# A helical minibinder for DNA-directed RNA polymerase subunit beta

The starting design was a 64-residue minibinder that laid two helices across a largely helical surface of its target, DNA-directed RNA polymerase subunit beta.

Target sequence, possibly one domain of the protein: MSENPASSGSGPVRHHKPKPFAPVDFEPFAGGADPARVSEAAHLAAQALVRRGRESDDPEVTRRLVRLADEQGLDAIAEMWSESPARSLPGALWRLYALRAATKQDPERISVYFTAGKDTAQVSHAVAGVAEPPGAEELTAMADAILSGAFDGEFDVALERSAAFCRVVALGQATVADSAEWANSQHATKLTRSAHQLVKTAEDLEASAKAWRRGQLD

Starting design: NEEKEKLAKKVKKYTLALFKFAYELYKRYVPNGDDESVEIAKDIVIDLYNVGIMLYKEYVKEMQ

Folding the sequences together gives this model.
């Protein structure tokens, strides 16, 4: 068949379905790829997920997006976002996804740090009113709720909750690092570095939430 | 070059991921519905598919 491949499609073969979303064929003559196109794709994909979800008040759309992310993985798409500036729409969305993924991967370890940080931070700042100490299931539900908020039009709230979560965990890591210093200085150094990175992430998420409310998060 | 090869691999991976995610969303969410939420899901599918097409064009350019 020498017919135009774009008209025939090459997606999964199922005889009840519309024509598949097959890529079009064309004969490119140009030189190397433009990294700006990858950056553009990251922004457009993030806009599709966040802004279109904002247009819907139907929690079923959000639930299906979250469920699909769990089943099929957003890992490759999120990786595309990871190269965007930290205070951009795709950069912020990647950080929400990454936080949820890290929490779900090892919720018990996150719980240790969160508990230590909440105990230390209780005097100065409140994070979501979770029963103390939060268990692995409670932290997983919190991470799911944060990402769901990004898809259902509460993106600035999702960003702020994520930042607060990062700050509590970072404080916990610093506290544990201080306690572990004499026994395992390499472990304490890694925790301190991780805590610094989480504070930076929290600052970026807070700035992104403010930019989102002003209509300036691109 | 090595840097261009890495970019081409990323573009291919991201293109396939976008197409797969859009297709799975369509398959799971648009099974005979005609309400407003189905239309928004269709719009998301179309947007993601168009992004995939844009990256596919870059992938083909990289393989020159």
């Amino acid at each position: 068949m020498s017919e135009n491949p774009a008209s025939s499609g090459s997606g999964p073969v199922r005889h009840h379905k519309p024509k598949p979303f097959a890529p079009v064929d064309f004969e490119p003559f140009a030189g190397g790829a433009d990294p700006a196109r990858v950056s553009e794709a990251a922004h457009l994909a993030a806009q599709a997920l966040v802004r279109r979800g904002r247009e819907s008040d139907d929690p079923e759309v959000t639930r299906r997006l979250v469920r699909l992310a769990d089943e099929q993985g957003l890992d490759a798409i999120a990786e595309m976002w990871s190269e965007s500036p930290a205070r951009s729409l795709p950069g912020a969305l990647w950080r929400l996804y990454a936080l949820r993924a890290a929490t779900k991967q090892d919720p018990e370890r996150i719980s240790v740090y969160f508990t230590a940080g909440k105990d230390t931070a209780q005097v100065s700042h409140a994070v979501a009113g979770v029963a103390e100490p939060p268990g692995a299931e409670e932290l997983t539900a919190m991470a799911d709720a944060i990402l769901s908020g990004a898809f259902d039009g509460e993106f600035d709230v999702a960003l702020e909750r994520s930042a607060a979560f990062c700050r509590v965990v970072a404080l916990g890591q610093a506290t544990v690092a201080d306690s572990a210093e004499w026994a395992n200085s390499q472990h304490a150094t890694k925790l301190t570095r991780s805590a610094h990175q989480l504070v930076k992430t929290a600052e970026d998420l807070e700035a992104s939430a403010k930019a989102w409310r002003r209509g300036q998060l691109d | 070059n090595e840097e261009k090869e890495k970019l081409a691999k990323k573009v291919k991976k991201y293109t396939l991921a976008l197409f797969k995610f859009a297709y799975e969303l369509y398959k799971r969410y648009v099974p005979n519905g005609d309400d407003e939420s189905v239309e928004i899901a269709k719009d998301i599918v179309i947007d993601l598919y168009n992004v995939g097409i844009m990256l596919y064009k870059e992938y083909v350019k990289e393989m020159q």

All structures here were computed models of the two proteins together, and every binding outcome was predicted from them rather than measured.

On the binder's first helix, Tyr14, Leu18, Phe21 and Leu25 covered a nonpolar patch that included the target's Leu65, Leu68, Ile77 and Met80. On the second, Ile44, Leu48, Val51 and Met54 followed the target helix running from Glu40 to Arg52. Salt bridges bordered this core, among them those from binder Asp43 and Asp47 to target Arg52.

## Design 1: Y14F

The substitution Y14F was expected to hurt binding, so the starting design remained the running best. Binder Tyr14 had rested among target Val38, Ala76, Glu79 and Met80, whereas the variant could not be placed reliably. Phenylalanine lacks only the hydroxyl, which suggested that this polar group mattered beside the target's acidic residues.

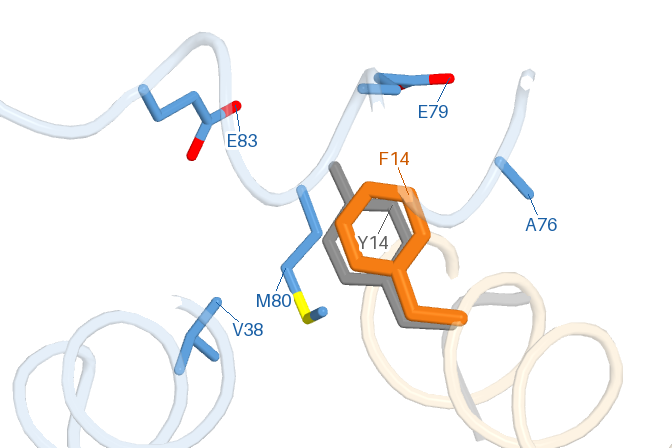
Y14F is overlaid on the earlier pose, with the old side chain in gray, the new in orange, and target Val38, Ala76, Glu79, Met80 and Glu83 in blue. In every panel, a dashed line is a polar contact in that particular model; the text counts only contacts that most of the models share.

## Design 2: A41L

A41L, in the second helix, was expected to help. Alanine had made no lasting contact, but leucine reached target Arg64, probably filling space the methyl group left open. Binder Asp35 also gained a salt bridge to that arginine and binder Ser37 met target Glu60, while binder Arg28 left target Leu68. This design became the running best.

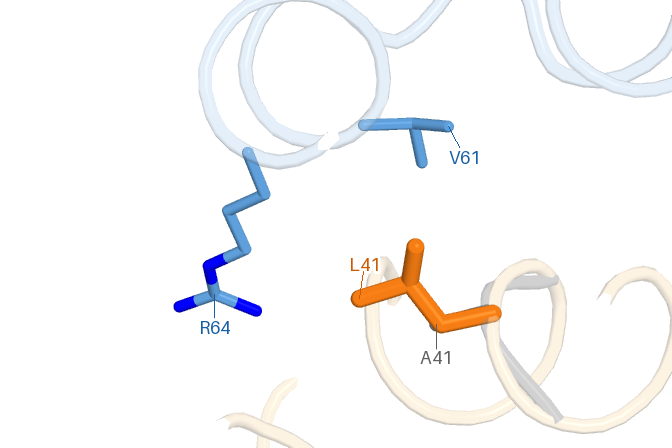
A41L is shown in the new pose beside target Val61 and Arg64.

## Design 3: K4E

K4E was expected to make little difference and was not kept. Near the start of the first helix, lysine had only grazed target Gly31 and Gly32, and glutamate likewise brushed target Ala30 and Gly31. Charge apparently mattered little at so marginal a contact.

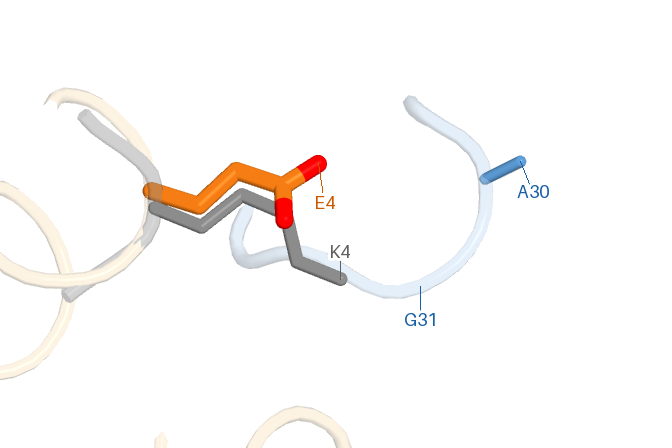
K4E is shown in the new pose near target Ala30 and Gly31.

## Design 4: R28E, I40T, K57N and E62V

Together, R28E, I40T, K57N and E62V were expected to hurt, and the set was dropped. Binder position 28 lost its salt bridge to target Glu71. Thr40 kept isoleucine's contacts with target Ser56 and Val61 and added Arg52, position 57 still had no steady partner, and Val62 touched target Ala33 as well as Gly32. The charge reversal was a plausible cause, though it was not tested alone.

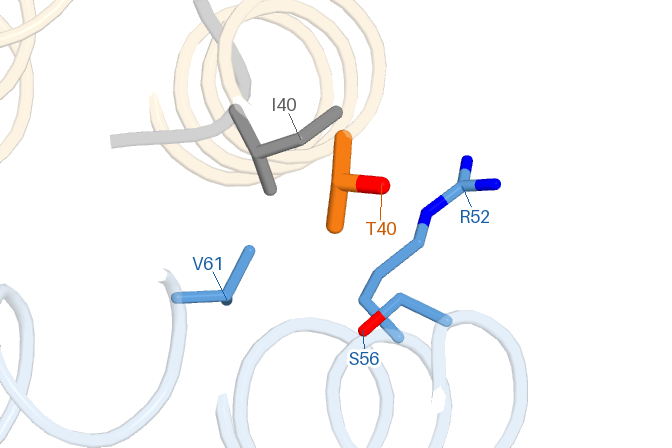
I40T is shown with target Arg52, Ser56 and Val61.

## Design 5: K4L, Y14V, F21W and N50S

The combination of K4L, Y14V, F21W and N50S was expected to hurt greatly and was discarded. It gave no dependable model of the complex. In the running best, binder Tyr14 hydrogen-bonded to target Glu79 and Glu83, and binder Phe21 nestled against target Leu68, Leu74 and Ile77, while positions 4 and 50 made little contact. Lost hydrogen bonds or crowding by tryptophan could have been responsible, but the effects could not be separated.

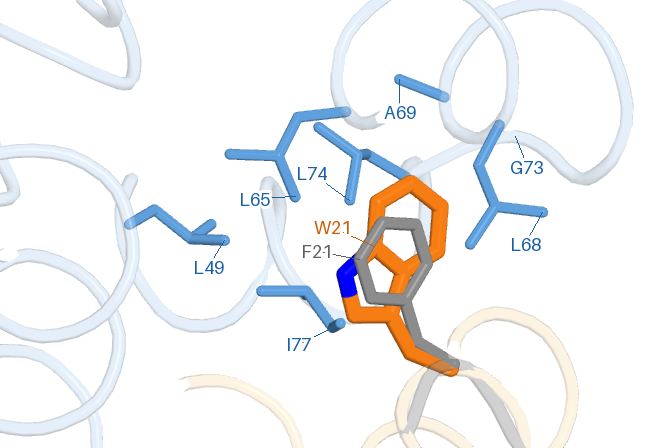
F21W is overlaid on the earlier pose among target residues including Leu68, Leu74 and Ile77.

## Design 6: L18G

L18G was expected to hurt, and leucine was retained. From the middle of the first helix it had pressed against target Ile77 and Met80, contacts that glycine could not sustain. Binder Tyr14 also lost its hydrogen bond to target Glu79. New contacts elsewhere apparently did not offset a gap in the nonpolar core, and glycine may also have loosened the helix.

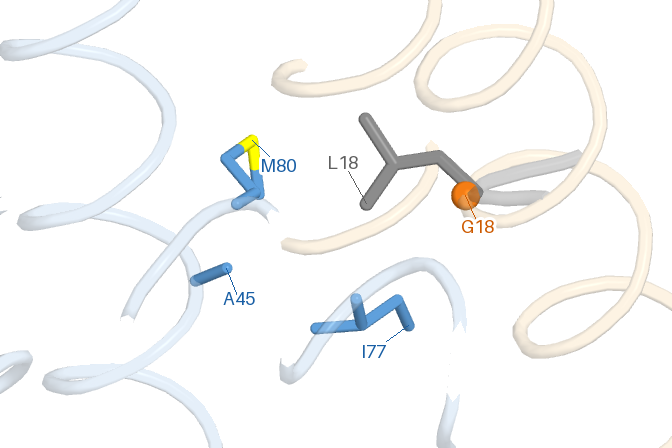
L18G is shown with target Ala45, Ile77 and Met80.

## Design 7: E24M

Predicted binding was essentially unchanged by E24M, which was not carried forward. Glutamate and methionine both lay against target Leu68 and Gln72, suggesting that this first-helix contact did not depend on charge in this design.

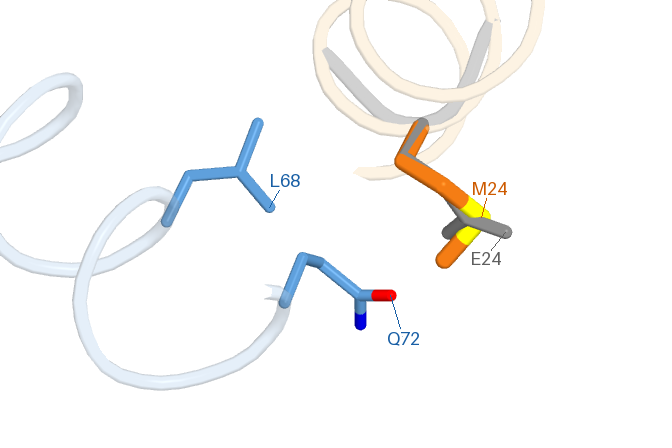
E24M is shown in the new pose against target Leu68 and Gln72.

## Design 8: D47Y

D47Y, in the second helix, was expected to hurt severely and was rejected. Tyrosine kept the contact with target Ala48 and added Leu44, but gave up aspartate's salt bridge to Arg52. Binder Asp43 also stopped resting against that arginine. Extra nonpolar contact seemed a poor exchange for the charge pair.

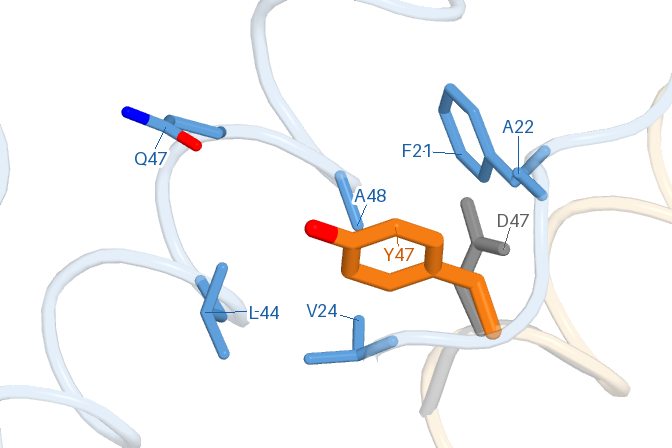
D47Y is shown in the new pose with target residues including Leu44, Gln47 and Ala48.

## Design 9: A17L, Y29W, D47I and E62R

A17L, Y29W, D47I and E62R were jointly expected to hurt a great deal, leaving the running best in place. The variant's position on the target was uncertain. Beforehand, binder Ala17 had skimmed target Ala76 and Ile77, Tyr29 had leaned on target Arg64, and Glu62 had touched target Gly32. Isoleucine could not replace the salt bridge from Asp47 to target Arg52, echoing D47Y, but any of the four substitutions might have contributed.

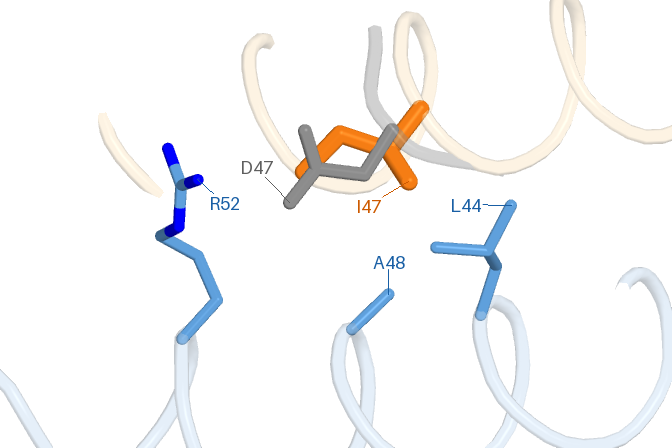
D47I is shown with target Leu44, Ala48 and Arg52.

## Design 10: I40N

I40N was expected neither to help nor to hurt, and was not adopted. Asparagine stayed against target Ser56 and exchanged isoleucine's contact with Val61 for a hydrogen bond to Asp58. Among other shifts, binder Lys20 gained a hydrogen bond to target Gln72, and binder Tyr14 lost one to target Glu83. The mixed surroundings of position 40 seemed to accept either polar or nonpolar chemistry.

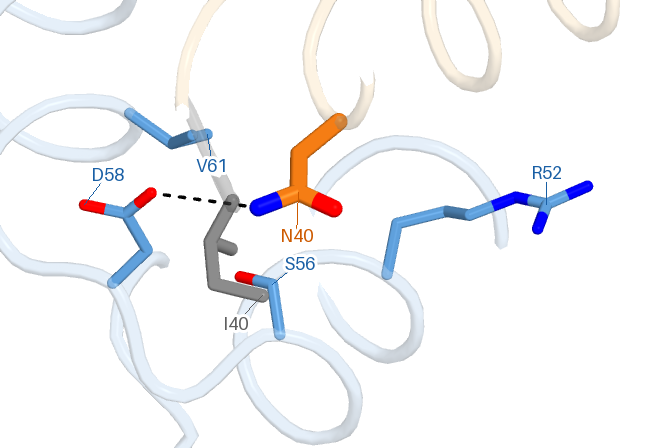
I40N is shown with target Arg52, Ser56, Asp58 and Val61.

## Design 11: V51W

The substitution V51W was expected to hurt badly and was set aside. Valine had fitted against target Ala41 and Leu44, and with tryptophan no trustworthy binding arrangement emerged. The binder's second helix probably ran too close to the target here to admit an indole ring.

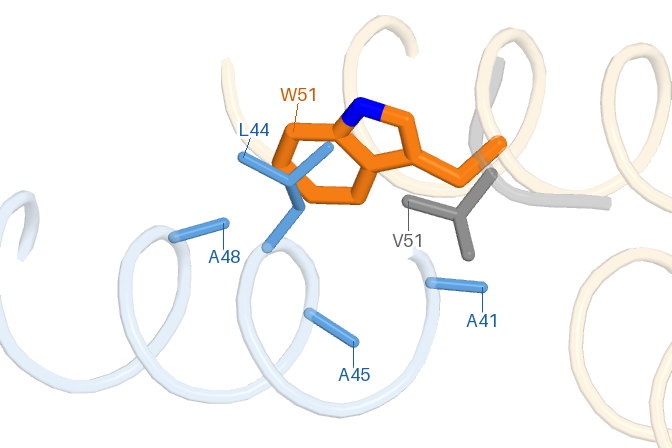
V51W is shown with target Ala41, Leu44, Ala45 and Ala48.

## Design 12: E24V

Little change in binding was expected from E24V, so glutamate stayed. Valine preserved the contacts with target Leu68 and Gln72, as methionine had, which may explain the tolerance. Elsewhere, binder Ser37 switched its hydrogen bond from target Asp58 to Arg64, and binder Lys10 no longer lay against target Glu83.

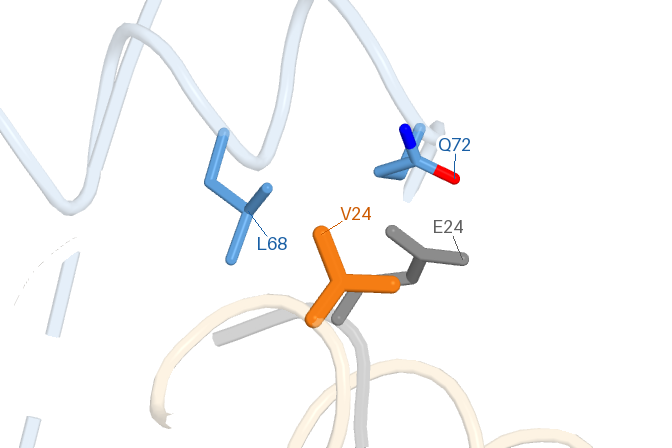
E24V is shown with target Leu68 and Gln72.

## Design 13: R28K

R28K was expected to be neutral and was not kept. At the end of the first helix, lysine maintained arginine's salt bridge to target Glu71, so either positive side chain appeared adequate. New hydrogen bonds from binder Lys20 to target Gln72 and from binder Tyr29 to the backbone of target Arg64 brought no net gain.

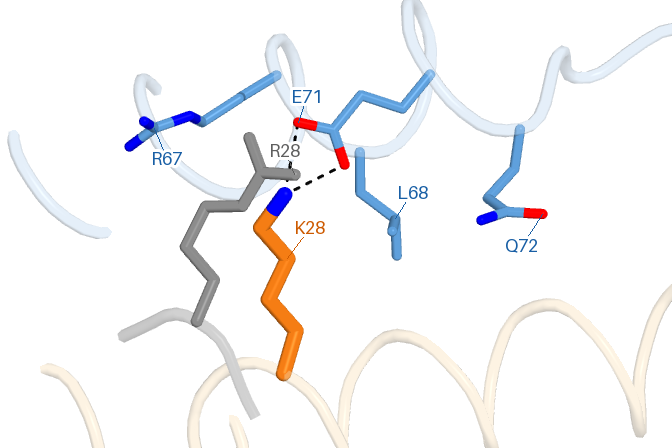
R28K is shown with target Arg67, Leu68, Glu71 and Gln72.

## Design 14: Y26W, I40T, I53M and E62K

As a group, Y26W, I40T, I53M and E62K were expected to help, and all four joined A41L in the running best. Binder Trp26 lightly touched target Lys17, where tyrosine had held no steady contact. Thr40 added target Arg52 to Ser56 and Val61, position 53 remained without a partner, and Lys62 let go of target Gly32.

Binder Ala8, Phe19 and Tyr23 also gained contacts with target Gly31, Val24 and Phe21, respectively. Closer engagement of this target loop may have explained the gain, but no single substitution could be credited. Indeed, I40T had made the same contacts in design 4, which fared worse.

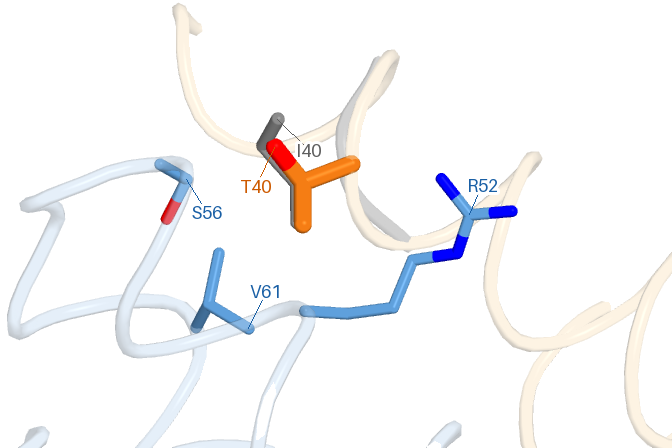
I40T is shown in the new pose with target Arg52, Ser56 and Val61.

## Design 15: E24M

Made on the new running best, E24M was expected to hurt and was dropped. Its own contacts did not explain why, since methionine again met target Leu68 and Gln72. Farther away, binder Ala8 lost target Gly31, and binder Phe19 and Tyr56 lost target Val24. A previously neutral substitution may thus have become costly by disturbing contacts with the loop.

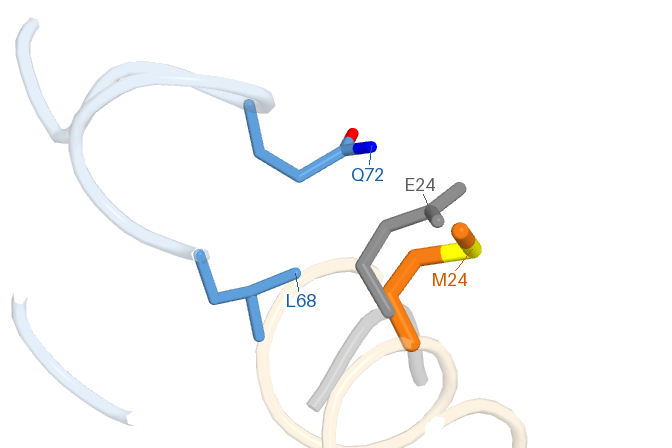
E24M is shown with target Leu68 and Gln72.

## Design 16: I44F

I44F was expected to hurt sharply, and isoleucine was retained. It had sat against target Arg52 and Leu65 in the middle of the interface, whereas the variant could not be positioned with confidence. The rigid ring was probably too large or poorly shaped for that space.

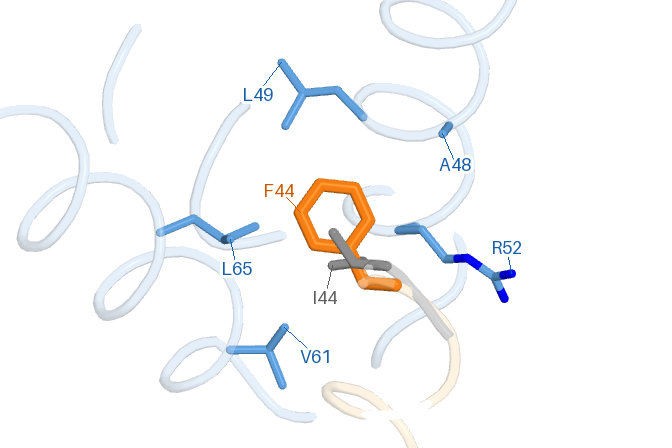
I44F is shown with target Ala48, Leu49, Arg52, Val61 and Leu65.

## The resulting design: Y26W, I40T, A41L, I53M and E62K

Design 14 was the best overall. Its interface was modeled with confidence, and its predicted binding was far better than that of the starting design.

Final design: NEEKEKLAKKVKKYTLALFKFAYELWKRYVPNGDDESVETLKDIVIDLYNVGMMLYKEYVKKMQ

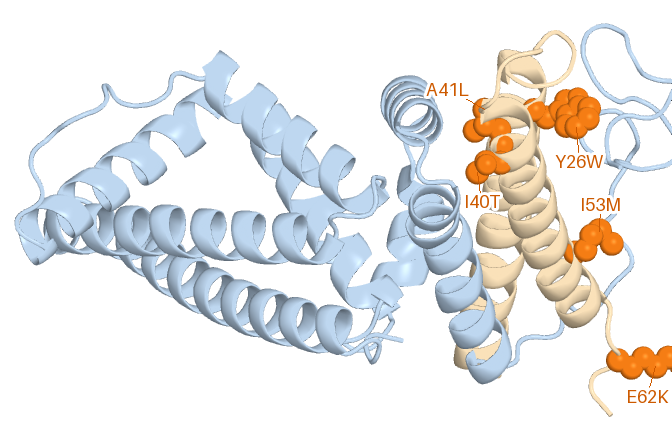
The whole final complex is shown with the target in pale blue, the binder in pale orange, and the side chains that differ from the start as orange spheres.

## What the target wanted from a binder

The predictions favored a closely fitted nonpolar core, with binder Leu18, Phe21 and Leu25 on one helix and Ile44, Leu48, Val51 and Met54 on the other. They preferred leucine to alanine at position 41, near target Val61 and Arg64. Around the core, they favored tyrosine at 14 beside target Glu79, aspartate at 47 opposite target Arg52 and, less certainly, a positive side chain at 28 facing target Glu71. Broader contact with the target loop from Phe21 to Gly31 accompanied the best result.

Binder positions 4 and 40 tolerated different chemistry, while position 24 did so only in the earlier background. The changes to avoid, according to the predictions, were placing bulky aromatic rings at 44 or 51, stripping the side chain from 18, removing the hydroxyl at 14, and trading the charge at 47 for nonpolar contact.